# Mutating a minibinder against an Iapetusvirus virion structural protein

Target, the virion structural protein (possibly a single domain of it): MSTRKELDQLYSNVRSAVAERGWVPIEVRDPKNGANNFIYTVGLTTLKLPEVVLTGASALSQSSRYLKDFIDALVNGAPFELDVPFTFKVVDSRSDNHNRSSLRRCMLRTLTPESIKEKAYFAVNQKVCLPTHGLVQLILADDQNRLPTEKGYNATLVQPLI

Starting minibinder, 90 residues: MRKFKKIKFSKVKSPRELRMVVIRFVDEVADELGLFFQYGRLDPRFNFKALFRDKRGNTYHVELNLRDFETLREFLEELERELRRKMRRR

The predicted pose of the binder on its target:
């Protein structure tokens, strides 16, 4: 549990980072249950984009890279449509081998009003940069190219739908 | 590449298979042109939308409808033609 001073420092740090970079990702890790892990953005609304949440990141470093690459594409004008699957290519920034990049099926999932209203990741946004362009969940396909919303999704790759 | 380019769209039985085939070969076309195929989407009305990037950071948007083509080869040839045209404007 964070003290009031620790929370105020967090908000100040995030606010400064958003002012400097335009947006920042925030990683939240639950040491007891990785299914509760999530990553979310703050500041994308300044670019007229929705804020993005990624949940259940069992490999947070990889999920953080996917999120960053995806956001960079959106900022550079990649078209998007909510609740419609699409394919996104992730670049390995250290790879000199073309076989190391991969195409990943994804979707920007519309969140329920209850999910938006009661989620902690929205609370930081409210204090720092009100998301006037909405908040969505980025969901990623498994190794068989199935989304968590689809029959046959590999349930061992936990991605809670929020 | 040559094997799948001869595919007639009418012979592909499922939307999922069609999407996977189209996306795979679009990525190959991008590689041949020195472009990074960053985003691709084939909607239920057969509109294909994509974004490609070059090494300088320029972006190229493409929208084609698969219904305008009988075969994958015809579609990929038009995609390549459009990308080359857009690259010359830069």
């Amino acid at each position: 549990m964070s003290t009031r001073k620790e929370l105020d420092q967090l908000y100040s740090n995030v606010r400064s980072a958003v002012a400097e970079r335009g947006w920042v990702p925030i990683e939240v890790r639950d040491p007891k249950n990785g299914a509760n892990n999530f990553i979310y953005t703050v500041g994308l609304t300044t670019l007229k984009l929705p804020e993005v949440v990624l949940t259940g990141a069992s490999a947070l470093s990889q999920s953080s890279r996917y999120l960053k690459d995806f956001i960079d594409a959106l900022v550079n004008g990649a078209p998007f449509e909510l609740d419609v699957p699409f394919t996104f290519k992730v670049v390995d920034s250290r790879s000199d081998n073309h076989n190391r990049s991969s195409l990943r099926r994804c979707m920007l999932r519309t969140l329920t009003p209850e999910s938006i209203k009661e989620k902690a990741y929205f609370a930081v946004n409210q204090k720092v940069c009100l998301p006037t362009h909405g908040l969505v969940q980025l969901i990623l396909a498994d190794d068989q190219n199935r989304l968590p919303t689809e029959k046959g999704y590999n349930a061992t790759l936990v991605q809670p739908l929020i | 590449m040559r094997k799948f380019k001869k595919i007639k769209f009418s012979k592909v039985k499922s939307p999922r298979e069609l999407r996977m085939v189209v996306i795979r070969f679009v990525d190959e076309v991008a590689d041949e042109l020195g472009l990074f195929f960053q985003y691709g989407r084939l909607d239920p009305r057969f509109n294909f939308k994509a974004l490609f990037r070059d090494k300088r950071g320029n972006t190229y948007h493409v929208e084609l409808n698969l219904r305008d083509f009988e075969t994958l080869r015809e579609f990929l040839e038009e995609l390549e033609r459009e990308l080359r045209r857009k690259m010359r404007r830069r």

The target site centres on a strand running from Phe86 to Lys89, with Val91, Leu103 and Arg105 nearby. It also includes a helix bearing Ala73 and Asn76, the following loop, and a second loop around Gln144. The binder meets it mainly through its first helix and first strand.

No experiments lie behind this account: every structure and binding effect is a computed prediction. Each step mutates the best design so far, the incumbent, and is compared with it.

## Step 1: Asp27Tyr

Asp27, in the binder's first helix, forms a salt bridge with target Lys89 and rests against Leu103. With tyrosine, the modelled interface deteriorates, and the mutation is dropped. The variant has no reliable placement, plausibly because a bulky, neutral ring cannot replace the charge pair.

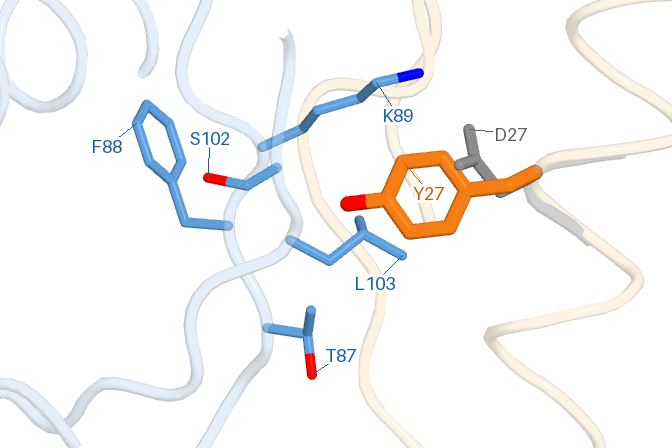
Asp27Tyr laid onto the earlier design's pose near target Lys89 and Leu103, with the old side chain gray, the new one orange and target residues blue. These views use one predicted model apiece and draw its polar contacts as dashes; the discussion ignores those that don't recur across predictions.

## Step 2: Arg53Glu

Arg53, on the binder's second strand, only grazes target Asn76. The glutamate variant is expected to be a weaker binder, so arginine stays. No dependable pose emerges. So light a contact explains little, though an acid may be unwelcome near target Asp72.

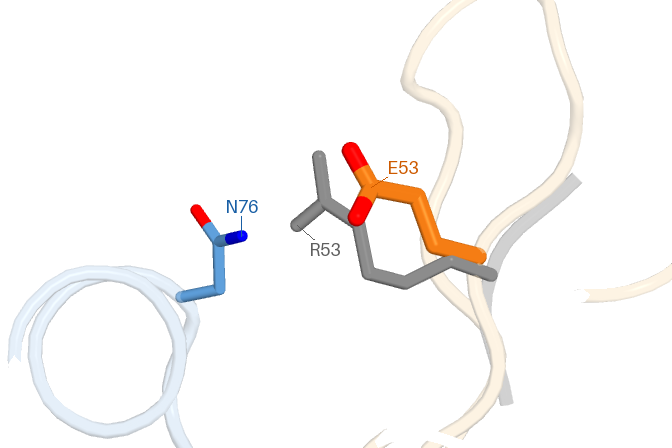
Arg53Glu beside target Asn76.

## Step 3: Asp31Asn/Tyr39Phe

Binder Asp31, in the first helix, makes a salt bridge with target Lys89. Tyr39, on the first strand, lies against target Ala78, Pro79 and Phe86 and hydrogen-bonds to the Pro79 backbone. The modelled interface improves, and this variant becomes the incumbent.

Asn31 only brushes Lys89. Phe39 gives up the hydrogen bond but adds target Phe80 to its neighbours, while binder His61 gains a hydrogen bond to the backbone of target Gly77. A nonpolar ring probably suits this hydrophobic patch, but neither mutation is tested alone.

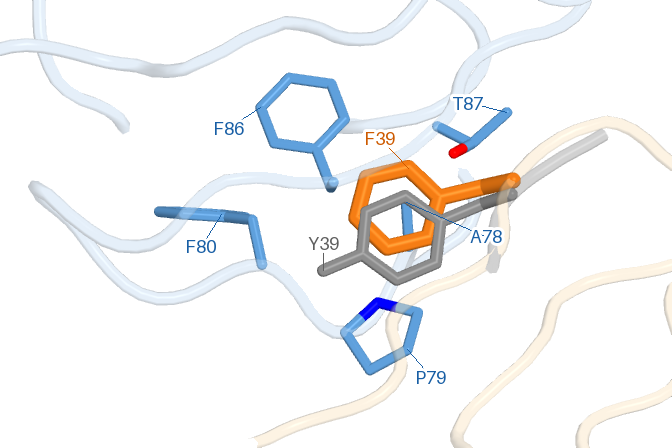
Tyr39Phe among target Ala78, Pro79, Phe80 and Phe86.

## Step 4: Arg24Lys

Arg24, in the binder's first helix, has no lasting contact with the target. Lysine leaves the modelled interface essentially unchanged and is not adopted. It keeps the charge and likewise makes no consistent contact.

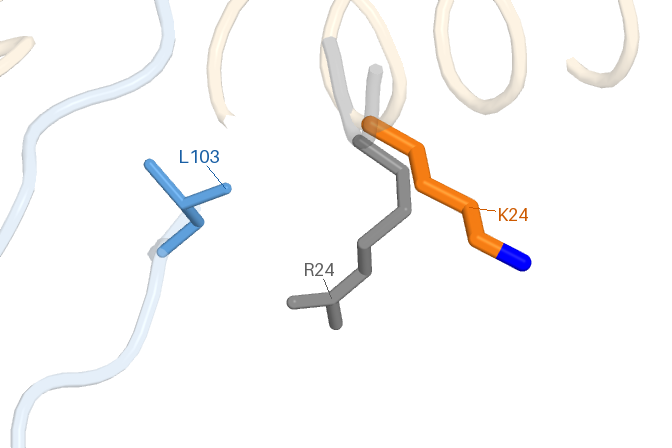
Arg24Lys with target Leu103.

## Step 5: Gly40Asn

Gly40, on the binder's first strand, shares a backbone hydrogen bond with target Thr87. Asparagine gives a weaker predicted binder and is set aside. The backbone bond survives and binder His61 gains contact with target Gly77, but binder Asp27 loses target Leu103. A side chain here may nudge the helix away.

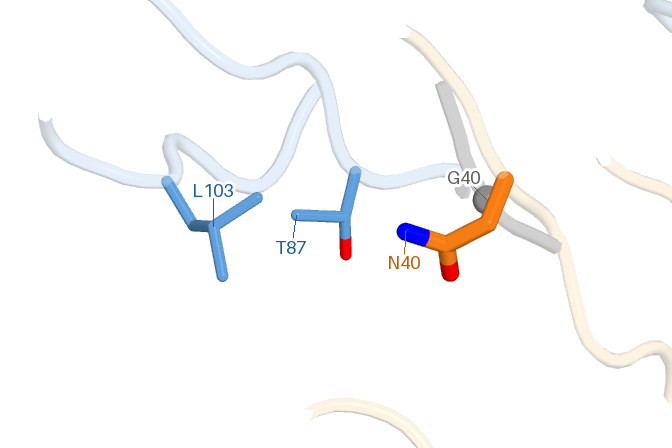
Gly40Asn near target Thr87 and Leu103.

## Step 6: Arg16Leu/Arg24Phe

Both positions are in the binder's first helix: Arg16 hydrogen-bonds to the backbone of target Gln144, while Arg24 has no regular partner. The modelled interface deteriorates sharply, and the incumbent stands. The variant cannot be placed with confidence. Leucine's side chain cannot make that hydrogen bond, a likely cost, although Phe24 may also contribute.

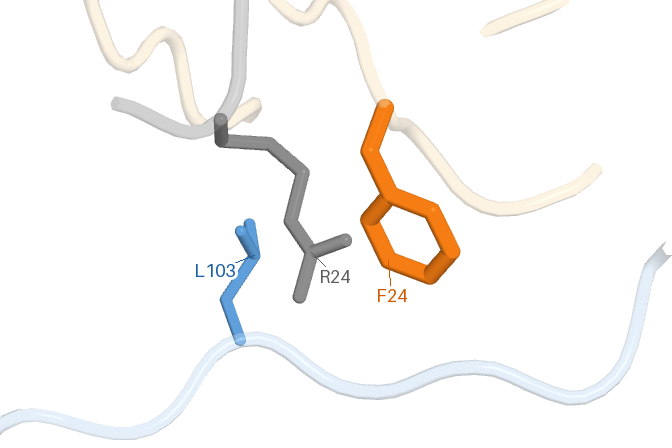
Arg24Phe laid onto the earlier design's pose, with target Leu103.

## Step 7: Arg19Gln/Gly40Thr

Binder Arg19, in the first helix, sits near the like-charged target Arg105, and Gly40 pairs with the backbone of target Thr87. A weaker binder is expected, and both mutations are discarded.

Gln19 skims target Phe86, Thr87 and Arg105. Thr40 keeps the backbone bond and leans on Thr87, but binder Asp27 loses target Leu103, and binder Phe36 loses target Lys89 and Val91. The resemblance to step 5 suggests crowding at position 40, without clearing Gln19.

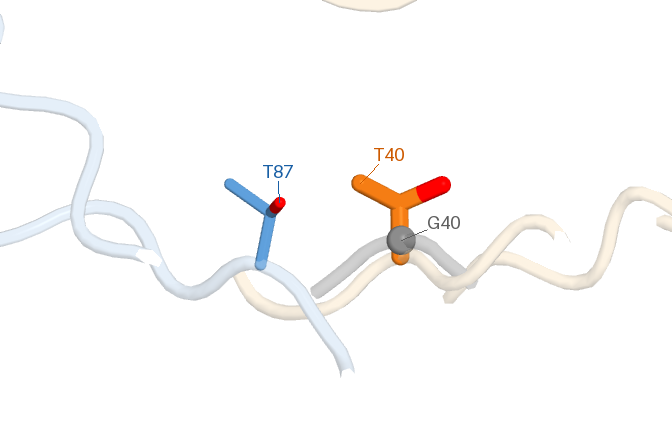
Gly40Thr against target Thr87.

## Step 8: Phe37Gln

Phe37, on the binder's first strand, lies against target Leu103. Glutamine is expected to make a much weaker binder, so phenylalanine remains. The variant finds no trustworthy pose. A polar amide is probably a poor substitute for a ring that covers leucine and may also brace the binder's fold.

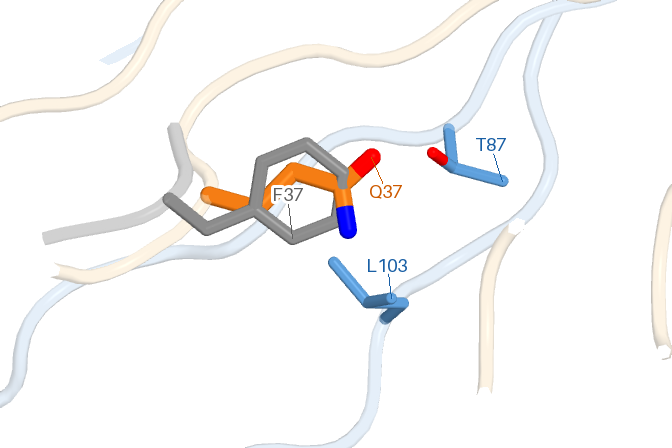
Phe37Gln near target Thr87 and Leu103.

## Step 9: Met20Ile

Met20, in the binder's first helix, makes glancing contact with target Asn145. The modelled interface holds about level, and the incumbent is kept. Ile20 touches Asn145 just as lightly. Elsewhere, binder Arg53 gains a salt bridge with target Asp72, with no evident net benefit.

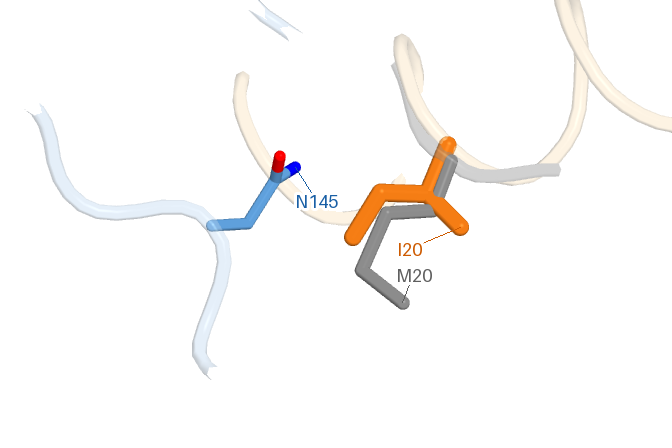
Met20Ile beside target Asn145.

## Step 10: Arg41Met

Arg41, on the binder's first strand, hydrogen-bonds to the backbone of target Pro79, forms a salt bridge with Glu81 and contacts Phe86. With methionine, the modelled interface improves greatly, giving a new incumbent.

Met41 nestles among target Phe80, Glu81, Val84 and Phe86. Binder Arg45 takes over the Glu81 salt bridge, though binder Asp43 also comes near that acid. Binder His61 trades its hydrogen bond to target Gly77 for simple contact. A slender, flexible, nonpolar chain seems to fit this largely hydrophobic spot better than a charged one.

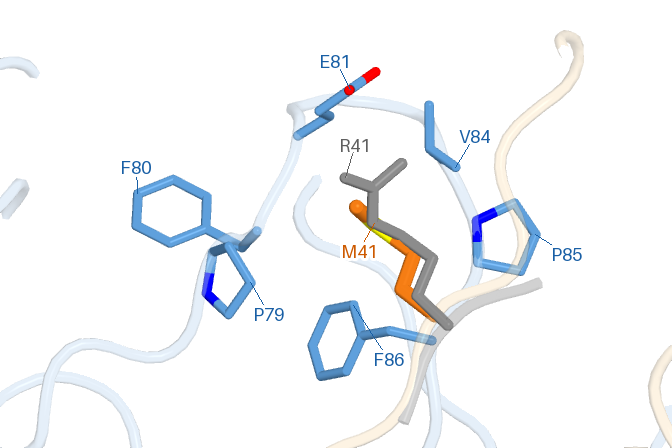
Arg41Met among target Phe80, Glu81, Val84 and Phe86.

## Step 11: Met41Phe/Arg53Asp

Binder Met41 occupies the spot just described, and Arg53 now touches and hydrogen-bonds to target Asn76. This pair yields a far weaker predicted binder and is not kept. No credible pose is found. A rigid ring may not fit where methionine does, and an acid at 53 recalls step 2; either or both could be responsible.

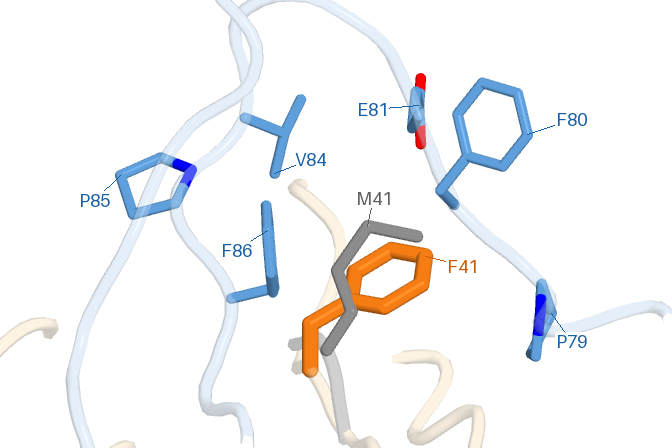
Met41Phe with target Phe80, Glu81, Val84 and Phe86.

## Step 12: Phe39Ile/Arg45Ile

Binder Phe39 contacts target Ala78, Pro79, Phe80 and Phe86, while Arg45, in a binder loop, pairs with target Glu81. The modelled interface deteriorates severely, leaving the incumbent in place.

Ile39 touches target Phe70 and Phe88 instead, and Ile45 has no stable partner. Losing the ring's fit and losing the salt bridge are both plausible causes, and this step cannot separate them.

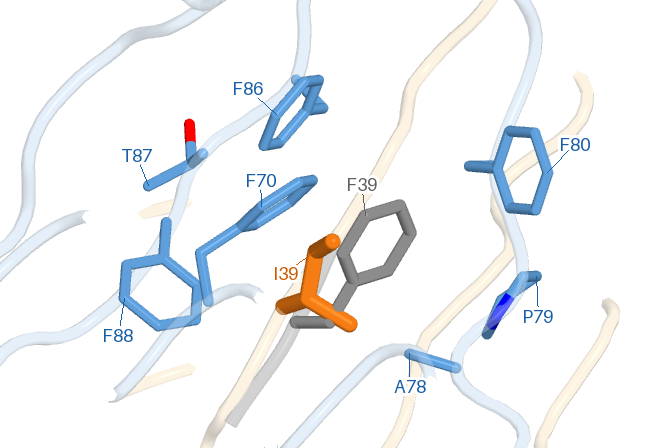
Phe39Ile among target Phe70, Ala78, Pro79, Phe80, Phe86 and Phe88.

## Step 13: Phe4Met

Phe4, in a loop near the binder's N-terminus, makes no sustained target contact. Predicted binding is about the same with methionine, which is not carried forward. Met4 also stays off the interface, which probably explains the indifference.

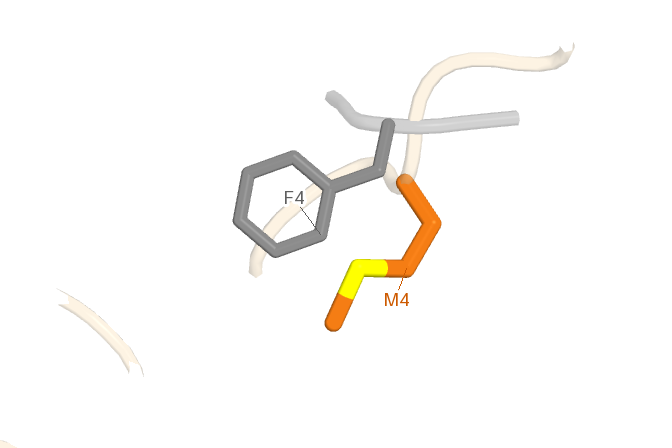
Phe4Met, with no target residue close enough to draw.

## Step 14: Gln38Glu

Gln38, on the binder's first strand, touches target Ala73, hydrogen-bonds to Asn76 and pairs with the Lys89 backbone. The modelled interface deteriorates with glutamate, so glutamine is retained. Glu38 preserves the Ala73 contact and backbone pairing but loses the Asn76 bond. It lacks the amide's hydrogen-bond donor and may be repelled by target Asp69 and Asp72.

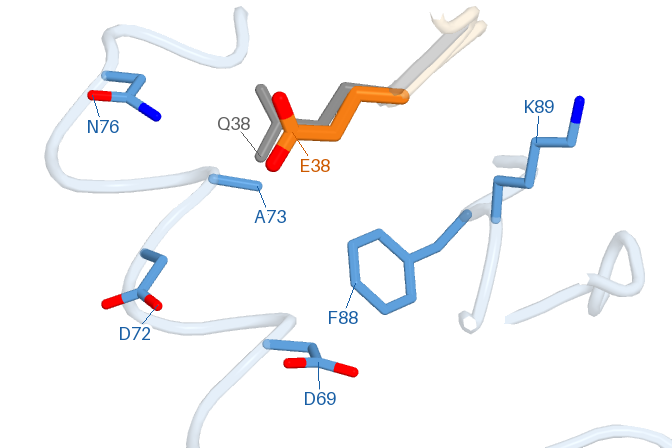
Gln38Glu near target Asp69, Asp72, Ala73, Asn76 and Lys89.

## Step 15: Arg19Ser

Binder Arg19 still lies close to the positive charge of target Arg105. The serine variant is expected to be a stronger binder and becomes the incumbent.

Ser19 has no persistent contact itself, but binder Arg16 now rests against target Arg105, Met20 against Asn145 and Phe37 against Lys89. Removing bulk and charge probably lets the helix settle. Glutamine also removed the charge in step 7, but it is larger and came with Gly40Thr.

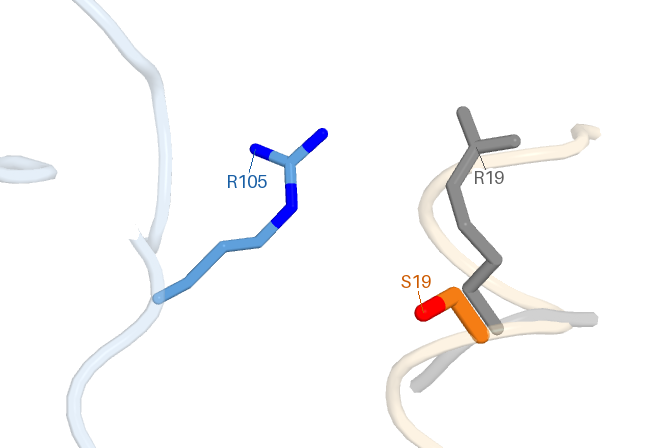
Arg19Ser beside target Arg105.

## The resulting design

The best design overall carries Arg19Ser/Asp31Asn/Tyr39Phe/Arg41Met. Its interface is confidently modelled, and it is expected to be a much stronger binder than the starting design.

Final sequence: MRKFKKIKFSKVKSPRELSMVVIRFVDEVANELGLFFQFGMLDPRFNFKALFRDKRGNTYHVELNLRDFETLREFLEELERELRRKMRRR

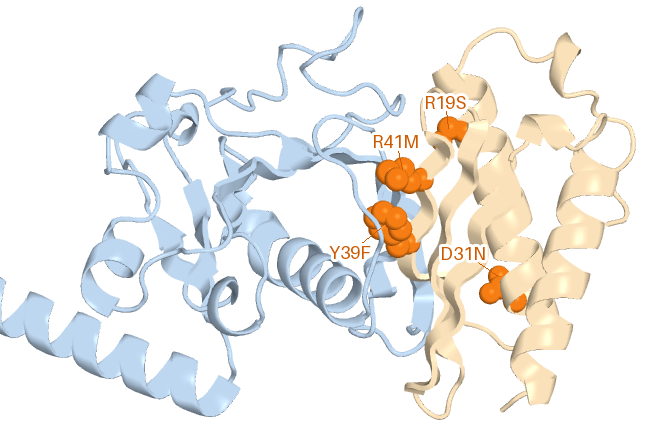
The final complex, with the target pale blue, the binder pale orange and side chains that differ from the start as orange spheres.

## What this target wants

The predictions favor a binder strand that pairs with the target backbone at Thr87 and Lys89. Along that strand, they favor phenylalanine at 37 against target Leu103, a neutral amide at 38 for target Asn76, and glycine at 40. Binder Phe39 and the flexible Met41 cover the hydrophobic patch around target Phe80 and Phe86, with methionine giving the clearest gain from a single mutation.

In the binder's helix, the models prefer an acid at 27 for target Lys89 and a small, neutral residue at 19 near target Arg105. Binder Arg16, which reaches the target Gln144 backbone, appears worth keeping. So does a positive partner for target Glu81, a role that binder Lys49 fills in the final model.

The predictions argue against acids at binder positions 38 and 53, tyrosine at 27, glutamine at 37 and added bulk at 40. Isoleucine at 39 and phenylalanine at 41 are suspect, though each is seen only alongside another mutation. Conservative swaps at 4, 20 and 24 make little predicted difference.